Side-chain swaps in a minibinder against a uridine/cytidine kinase

An isoleucine stands near the beginning of the last helix of the target, a uridine/cytidine kinase from Cytophagales. In the starting design, a 76-residue minibinder surrounded it with side chains from its fourth strand and its helix. That strand paired with a target strand, while the binder helix lay along the target helix. All structures and binding outcomes described here came from a model, and none was measured.

Target sequence: METPFIVGITGGSGSGKTTFIENLTKLIGDENICTVSQDNYYIEKDKQPEDAKGIKNFDTPYSIDLEKFYQDLQKLKNGEDVHIQEYTFNNAAAKPKMLTFTPKKVIILEGIFVFHDPRVFDIIDLKLFIEAKAHLKLSRRIKRDNVERGYDINDVLYRYENHVMPAYENYIKPHKENVDIIVRNDRNFDIALDVVKTFLHQKI

Starting binder sequence: MKPNEETELVFRFPTKDGKGERILRIKYRYDSKKDVIDASVELQGNDIEFIMRKDVGFELFEIALAIVLRRIERGE

The predicted pose of the binder on its target:
């Protein structure tokens, strides 16, 4: 297998990364894309960093097993399958499954901290930052966490103000100046999707 | 290209129904601190923002322009 083309996609919580990747995968074809979400690389809950009030903060780069993510990427680049258990954030209703990542012509690495490790950043061939207005990101997060997932609204807001916002400002936003494309998702991203699709077709 | 001076190009095209116009805005600037070209292409609120390093960003910008111009030609 020829060396895969590696795409990195980041953006703050609620920016629309998942929807962009889903649409891109439909356009390129499942047979050509392997997507590796960094969400499956969180360290064990009891080892997670805590904020000043002793509340677990999953919104830091140190909440991620960065070394394992890097090593698994190296396996994929070498043509090896990667097997990992789905991370469920200790949701008692979740039934975690085994995930298999199979090397393909395009590997998409996605996560809010995907650009944090310089070893990973330096090997990504195309770097995307999905952006949305702050009020849209907050609205989308409340819908997901409170409405769809049933978390208490006061906990959602506490975590947004004390974990999500500082993580964005300190660890995510600074990478915006070092990416290849900033995709604005305030209304839609149809032109950006066409651009990225067209670019990737020329590389596979 | 003059460092840090922004250039803006504005193109206006009739809408499909002929009752309005579509506006294509292209902005670019050479950022001398980073040795990159910052560029954006906007067609009626579909913003695409590039940070053009001399190799990769330029390819993306050319593709973006081609796609936008083709959509204008088709009346989309």
């Amino acid at each position: 297998m020829e060396t895969p083309f590696i795409v990195g996609i980041t953006g703050g919580s609620g920016s629309g990364k998942t929807t962009f990747i889903e649409n891109l995968t439909k356009l390129i074809g499942d047979e050509n894309i392997c997507t590796v979400s960094q969400d499956n690389y969180y360290i064990e809950k009891d080892k997670q960093p805590e904020d000043a009030k002793g509340i677990k903060n999953f919104d830091t780069p140190y909440s991620i097993d960065l070394e394992k993510f890097y090593q698994d990427l190296q396996k994929l680049k070498n043509g090896e399958d990667v097997h990992i258990q789905e991370y469920t954030f200790n949701n008692a209703a979740a039934k975690p499954k085994m995930l298999t990542f199979t090397p393909k012509k395009v590997i998409i690495l996605e996560g809010i901290f995907v650009f944090h490790d310089p070893r990973v950043f330096d090997i990504i061939d195309l770097k995307l930052f999905i952006e949305a207005k702050a009020h849209l990101k907050l609205s989308r997060r409340i819908k997901r966490d409170n409405v769809e997932r049933g978390y208490d609204i006061n906990d959602v807001l506490y975590r947004y103000e004390n974990h999500v916002m500082p993580a964005y400002e300190n660890y995510i936003k600074p990478h915006k100046e070092n990416v290849d494309i900033i995709v604005r998702n305030d209304r839609n991203f149809d032109i950006a999707l066409d651009v990225v699709k067209t670019f990737l077709h020329q590389k596979i | 290209m003059k460092p840090n001076e922004e250039t803006e190009l504005v193109f206006r095209f009739p809408t499909k129904d002929g009752k309005g116009e579509r506006i294509l805005r292209i902005k670019y600037r050479y950022d001398s601190k980073k040795d990159v070209i910052d560029a954006s292409v906007e067609l009626q609120g579909n913003d695409i923002e590039f940070i053009m390093r001399k190799d990769v960003g330029f390819e993306l910008f050319e593709i973006a322009l081609a796609i936008v111009l083709r959509r204008i030609e088709r009346g989309e």

Each mutant was made from the current lead, the best design up to that point.

Mutant 1. The first swap was glutamine 44 to tryptophan, in a binder loop where the glutamine made a backbone hydrogen bond with target Arg187. Predicted affinity was essentially unchanged, and the starting design stayed. Trp44 found no lasting partner, and binder Leu60 left target Leu126, suggesting that neither lost contact contributed much.

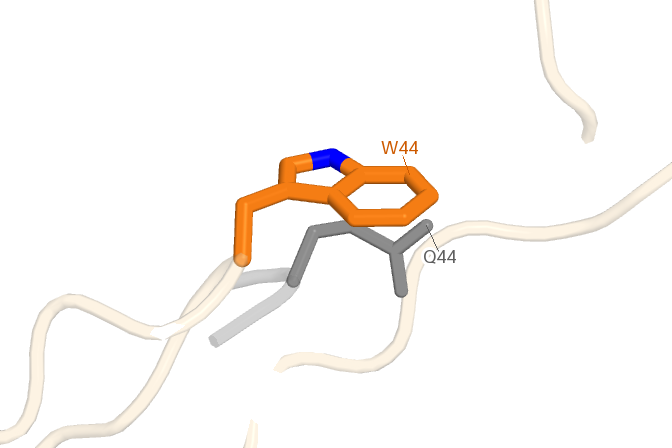
Glutamine 44 to tryptophan, with the old side chain gray and the new one orange; target residues, blue in close-ups, are too distant to appear here. These views use one predicted model apiece and draw its polar contacts as dashes; the description keeps to bonds found in a majority of the models.

Mutant 2. Binder Lys34 formed a salt bridge from its loop to target Glu177. With lysine 34 to arginine, predicted affinity increased, and the mutant became the current lead. Arg34 rested against Glu177 and hydrogen-bonded to its backbone. The broad guanidinium group probably reached that carbonyl more readily than the lysine amine could.

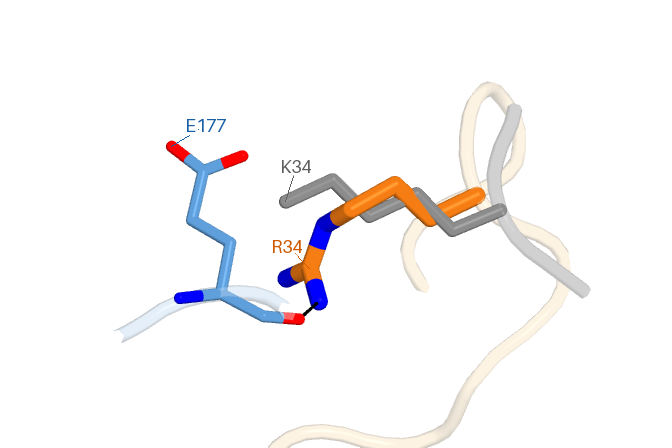
Lysine 34 to arginine, beside target Glu177.

Mutant 3. Arginine 53 to aspartate reversed the charge of a binder loop residue that, in the current lead, hydrogen-bonded to the backbone of target Glu177. The mutant ranked worse and was set aside. Asp53 had no stable contact with the target. A carboxylate cannot donate a hydrogen bond to a carbonyl, and nearby target Glu177 and Asp180 may also have repelled it.

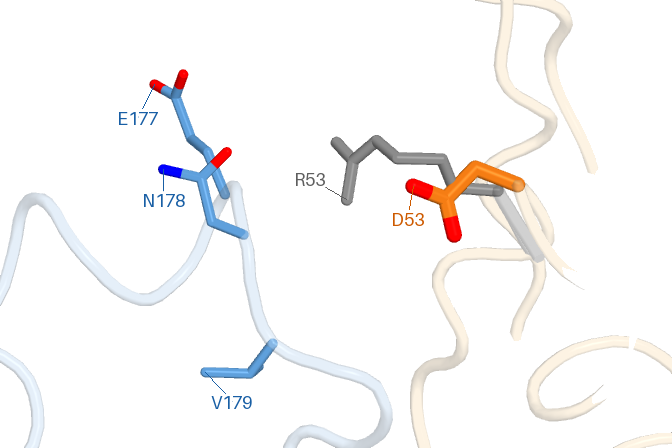
Arginine 53 to aspartate, with target Glu177, Asn178 and Val179.

Mutant 4. On the binder helix, Arg71 lay against target Ile191 and formed a salt bridge with target Asp194. The swap of arginine 71 to alanine was predicted to be harmful and was not kept. Alanine reached neither partner. Arginine apparently suited this spot because its long stem covered a hydrophobic residue while its tip met an acidic one.

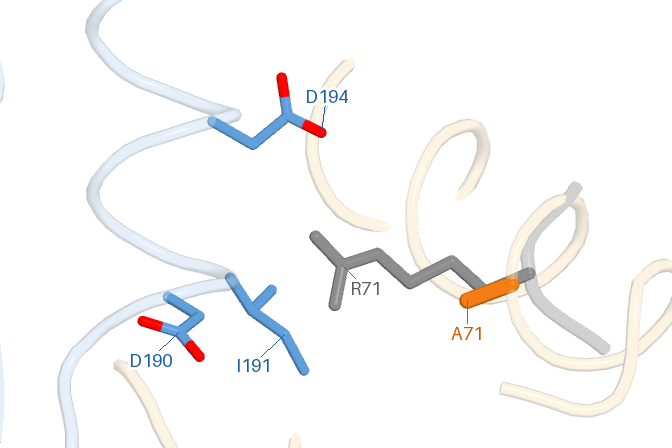
Arginine 71 to alanine, with target Asp190, Ile191 and Asp194.

Mutant 5. Alanine 64 to isoleucine enlarged a binder helix residue that only grazed target Val195. By the model, this mutant was less likely to bind, so alanine stayed. Ile64 did press against Val195, but other contacts rearranged: among the changes, binder Phe50 left target Ile181, and binder Arg53 traded its hydrogen bond to target Glu177 for a salt bridge with target Asp180. The branched side chain may have crowded the space between the helices.

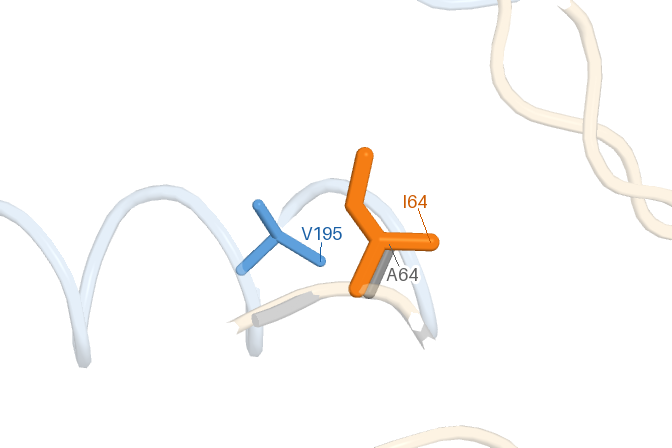
Alanine 64 to isoleucine, beside target Val195.

Mutant 6. Four binder swaps came together: aspartate 47 to leucine, lysine 54 to aspartate, valine 56 to isoleucine and isoleucine 67 to valine. Asp47, in the fourth strand, paired backbone to backbone with target Arg184, while loop residue Lys54 had no regular partner. On the helix, Val56 touched target Phe199, and Ile67 touched target Asp194 and Val195. Predicted affinity decreased sharply, and the set was dropped. Ile56 added target Leu126 and Val67 kept its neighbors, but the binder shifted position, separating Leu47 from Arg184 and binder Arg34 from target Glu177. Those losses probably mattered, although no single swap could be blamed.

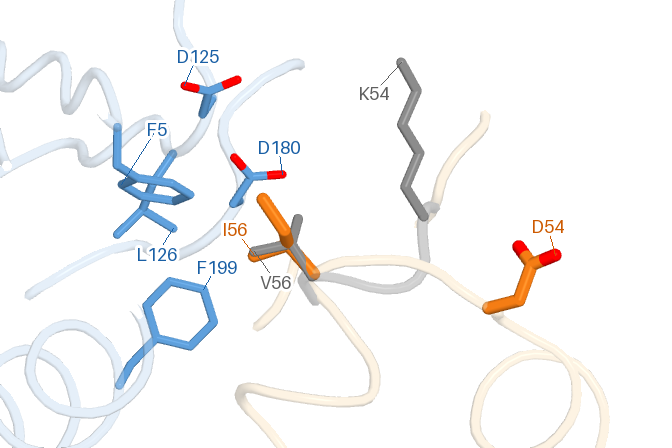
Valine 56 to isoleucine and lysine 54 to aspartate, with target residues including Leu126, Asp180 and Phe199.

Mutant 7. Valine 41 to isoleucine altered a residue in the binder's third strand that made no persistent contact with the target. The mutant ranked better and became the current lead. Ile41 did not engage the target either, though binder Ala64 settled against target Val195 and binder Leu60 left target Leu126. The contacts did not clearly explain the gain, which may have come from packing within the binder.

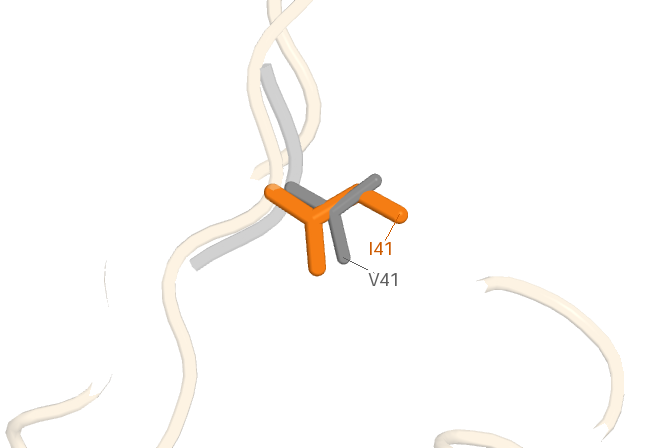
Valine 41 to isoleucine, with no target residue near enough to be drawn.

Mutant 8. Binder Arg53 still hydrogen-bonded to the backbone of target Glu177. Changing arginine 53 to glutamate made the design far less likely to bind, by the model, and arginine was retained. Glu53 had no lasting contact, and at the other end of the fourth strand, binder Asn46 lost its hydrogen bonds to target Asp190 and Ile191. As with aspartate, the likely cause was the replacement of a donor by a negative charge beside an acidic patch.

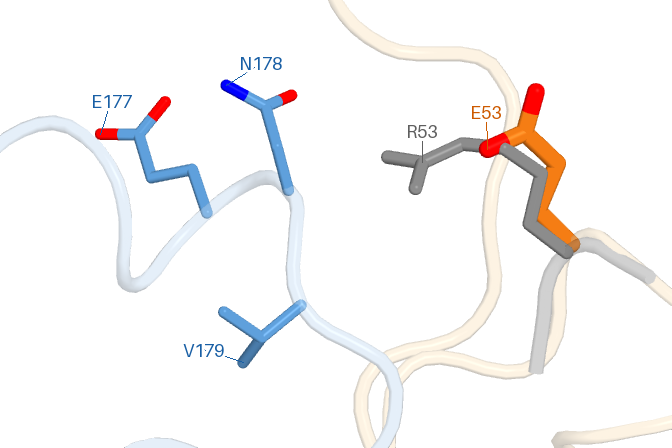
Arginine 53 to glutamate, with target Glu177, Asn178 and Val179.

Mutant 9. Aspartate 47 to leucine was made alone, at the binder residue that lay against target Arg184 and paired with its backbone. The swap was predicted to be harmless but brought no clear gain, and it was not kept. Leu47 preserved both interactions, although binder Asn46 lost its hydrogen bonds to target Asp190 and Ile191. Strand pairing uses main-chain atoms, which probably explained the tolerance. This swap alone was therefore unlikely to account for mutant 6.

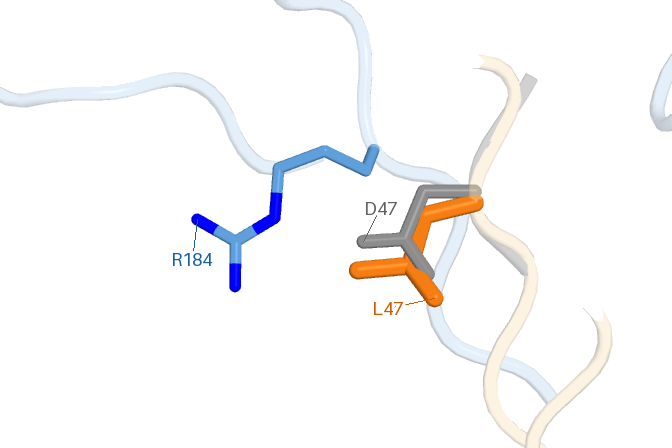
Aspartate 47 to leucine, beside target Arg184.

Mutant 10. This mutant combined asparagine 4 to aspartate in a binder loop, lysine 27 to arginine in the second strand, leucine 43 to tyrosine in the third, and alanine 66 to glutamate in the helix. Of the old residues, only Leu43 consistently touched the target, at Ile191. Predicted affinity increased, and all four swaps passed into the current lead. Tyr43 stayed on Ile191, the other three remained off the interface, and binder Asn46 gained contact with target Phe189. The aromatic ring may have covered Ile191 better, but its effect was not isolated.

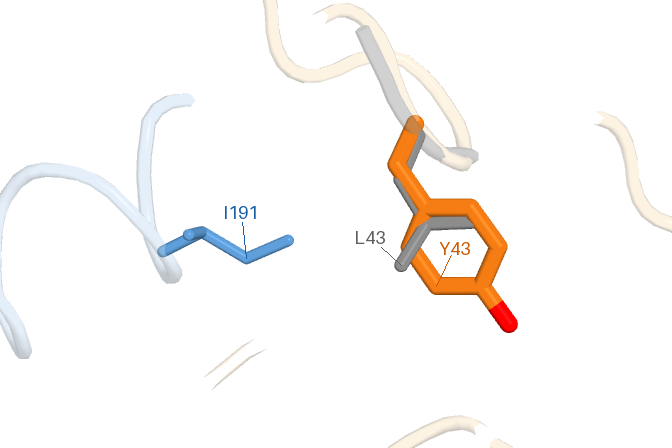
Leucine 43 to tyrosine, beside target Ile191.

Mutant 11. Leucine 60 to alanine shortened a binder helix residue nestled among target Ile181, Val195 and Phe199. The mutant ranked about the same, leaving the current lead in place. Ala60 touched only Ile181, which binder Ile48 and Phe50 no longer reached, while binder Val56 picked up target Leu126. That contact may have compensated in part, but the tolerance for so much lost packing was not well explained.

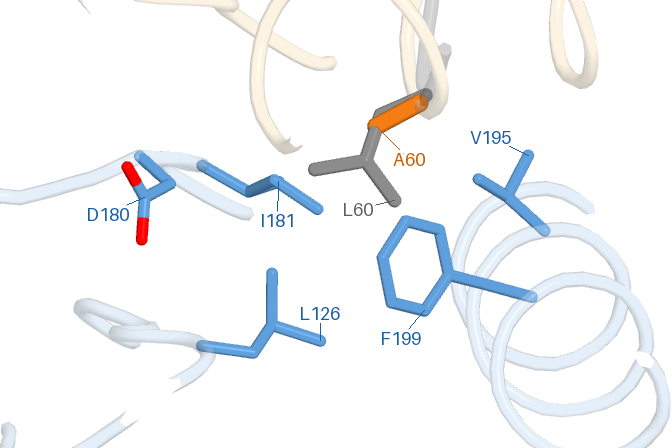
Leucine 60 to alanine, with target residues including Ile181, Val195 and Phe199.

Mutant 12. The binder swaps were tyrosine 43 to arginine, aspartate 47 to glutamine, arginine 53 to lysine and isoleucine 63 to leucine. The first three old residues met target Ile191, Arg184 and the Glu177 backbone, respectively, and helix residue Ile63 spanned target Val195, Thr198 and Phe199. The combination was predicted to be harmful and was discarded. Gln47 kept the strand pairing, but Arg43 only brushed Ile191, Lys53 lost the hydrogen bond, and Leu63 lost Val195. The salt bridge from binder Glu59 to target Lys203 also disappeared. Any of these losses could have contributed.

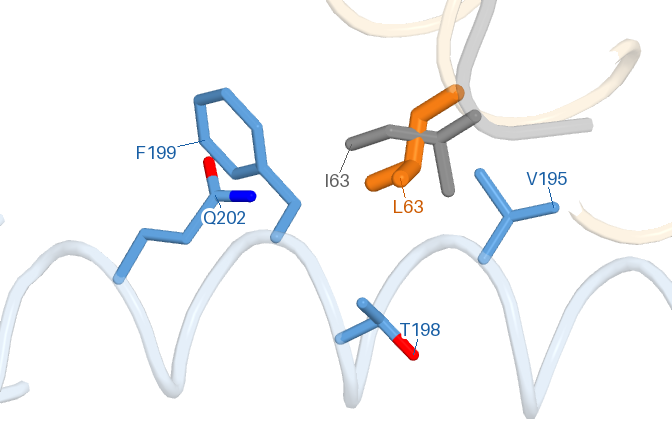
Isoleucine 63 to leucine, with target Val195, Thr198, Phe199 and Gln202.

Mutant 13. Aspartate 47 to leucine was repeated, now alongside the swaps from mutant 10, with binder Asp47 still paired to target Arg184. Predicted affinity hardly moved, and aspartate stayed. Leu47 maintained the backbone bond and the packing, and binder Glu49 gained a salt bridge to Arg184. The main chain again seemed to matter more than the side chain here.

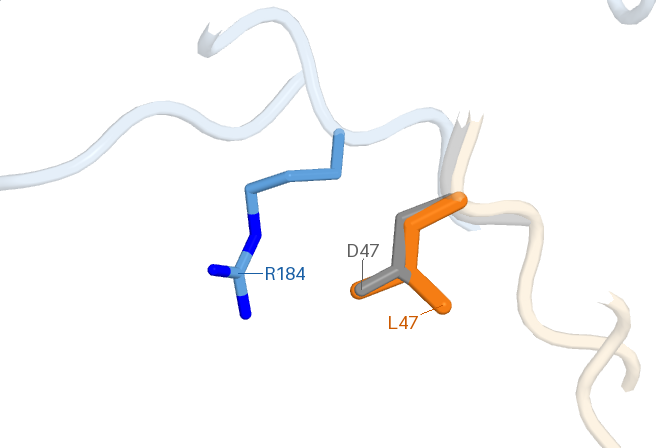
Aspartate 47 to leucine, shown with target Arg184.

Mutant 14. Phenylalanine 50 to leucine, in the binder's fourth strand, accompanied three helix swaps: glutamate 59 to threonine, isoleucine 63 to methionine and alanine 64 to serine. Phe50 had touched target Ile181, and Glu59 had lain on target Phe199 while bridging to target Lys203. Ile63 and Ala64 had shared target Val195, with Ile63 also reaching Thr198 and Phe199. The mutant ranked worse and was not carried forward. Leu50 kept Ile181, but Thr59 lacked the salt bridge, Met63 lost Val195, and Ser64 scarcely reached it. Poorer burial of that valine and the missing charge pair were plausible causes, as in mutant 12, though neither was tested separately.

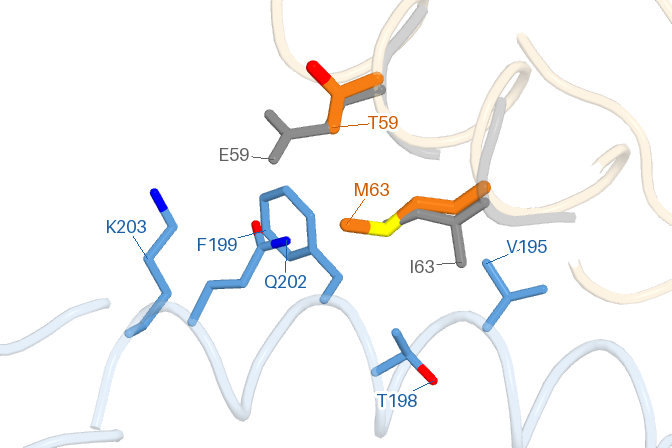
Isoleucine 63 to methionine and glutamate 59 to threonine, with target residues including Val195, Phe199 and Lys203.

Mutant 15. Leucine 60 to phenylalanine put a ring at the binder helix position that touched target Ile181, Val195 and Phe199. Predicted affinity decreased, so leucine remained. Phe60 kept those partners and added target Leu126 and Val196, but binder Ile48 left Ile181 and binder Glu59 lost its bridge to target Lys203. Since alanine had been tolerated, the likely problem was excess bulk displacing neighboring contacts.

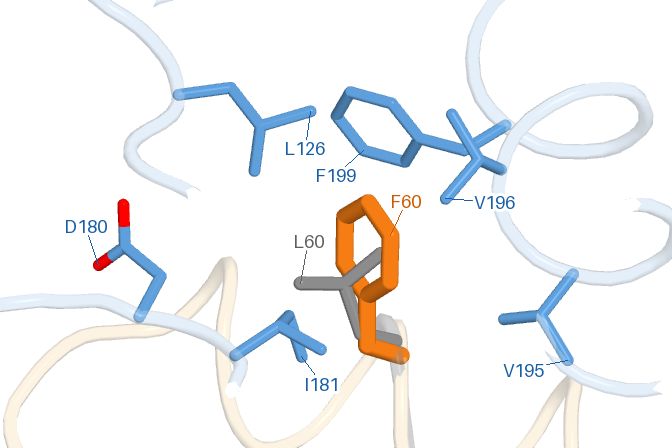
Leucine 60 to phenylalanine, with target residues including Leu126, Ile181, Val195, Val196 and Phe199.

The best design overall was mutant 10. It carried lysine 34 to arginine and valine 41 to isoleucine, together with asparagine 4 to aspartate, lysine 27 to arginine, leucine 43 to tyrosine and alanine 66 to glutamate. It ranked far better than the start, and its interface was predicted with confidence.

Final binder sequence: MKPDEETELVFRFPTKDGKGERILRIRYRYDSKRDVIDASIEYQGNDIEFIMRKDVGFELFEIALEIVLRRIERGE

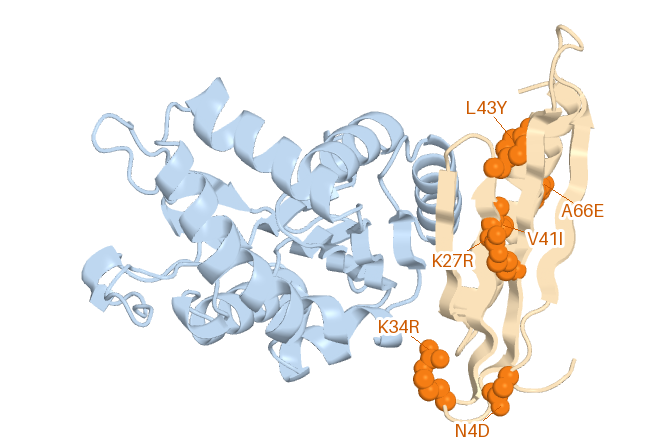
The final complex, with the target pale blue, the binder pale orange and the side chains that differ from the start as orange spheres.

Against this target, the predictions favored a binder strand whose backbone, at positions 47, 49 and 51, paired with target Arg184, Ile182 and Asp180. Position 47 accepted either aspartate or leucine. They also favored enclosing target Ile191 with binder Tyr43, Asn46, Ile48, Val68 and Arg71, whose long, positive side chain bridged to target Asp190 and Asp194 as well. Along target Val195 and Phe199, the preferred binder helix offered aliphatic residues at 56, 60, 63 and 67 and a small alanine at 64. Ile63, and Glu59 opposite target Lys203, were supported only by grouped swaps. Near target Glu177, the model preferred arginines at binder positions 34 and 53, both donating hydrogen bonds to its backbone. The predictions argued against an acidic residue at 53, truncation at 71, and added bulk at 60 or 64, even when the larger side chain touched more of the target.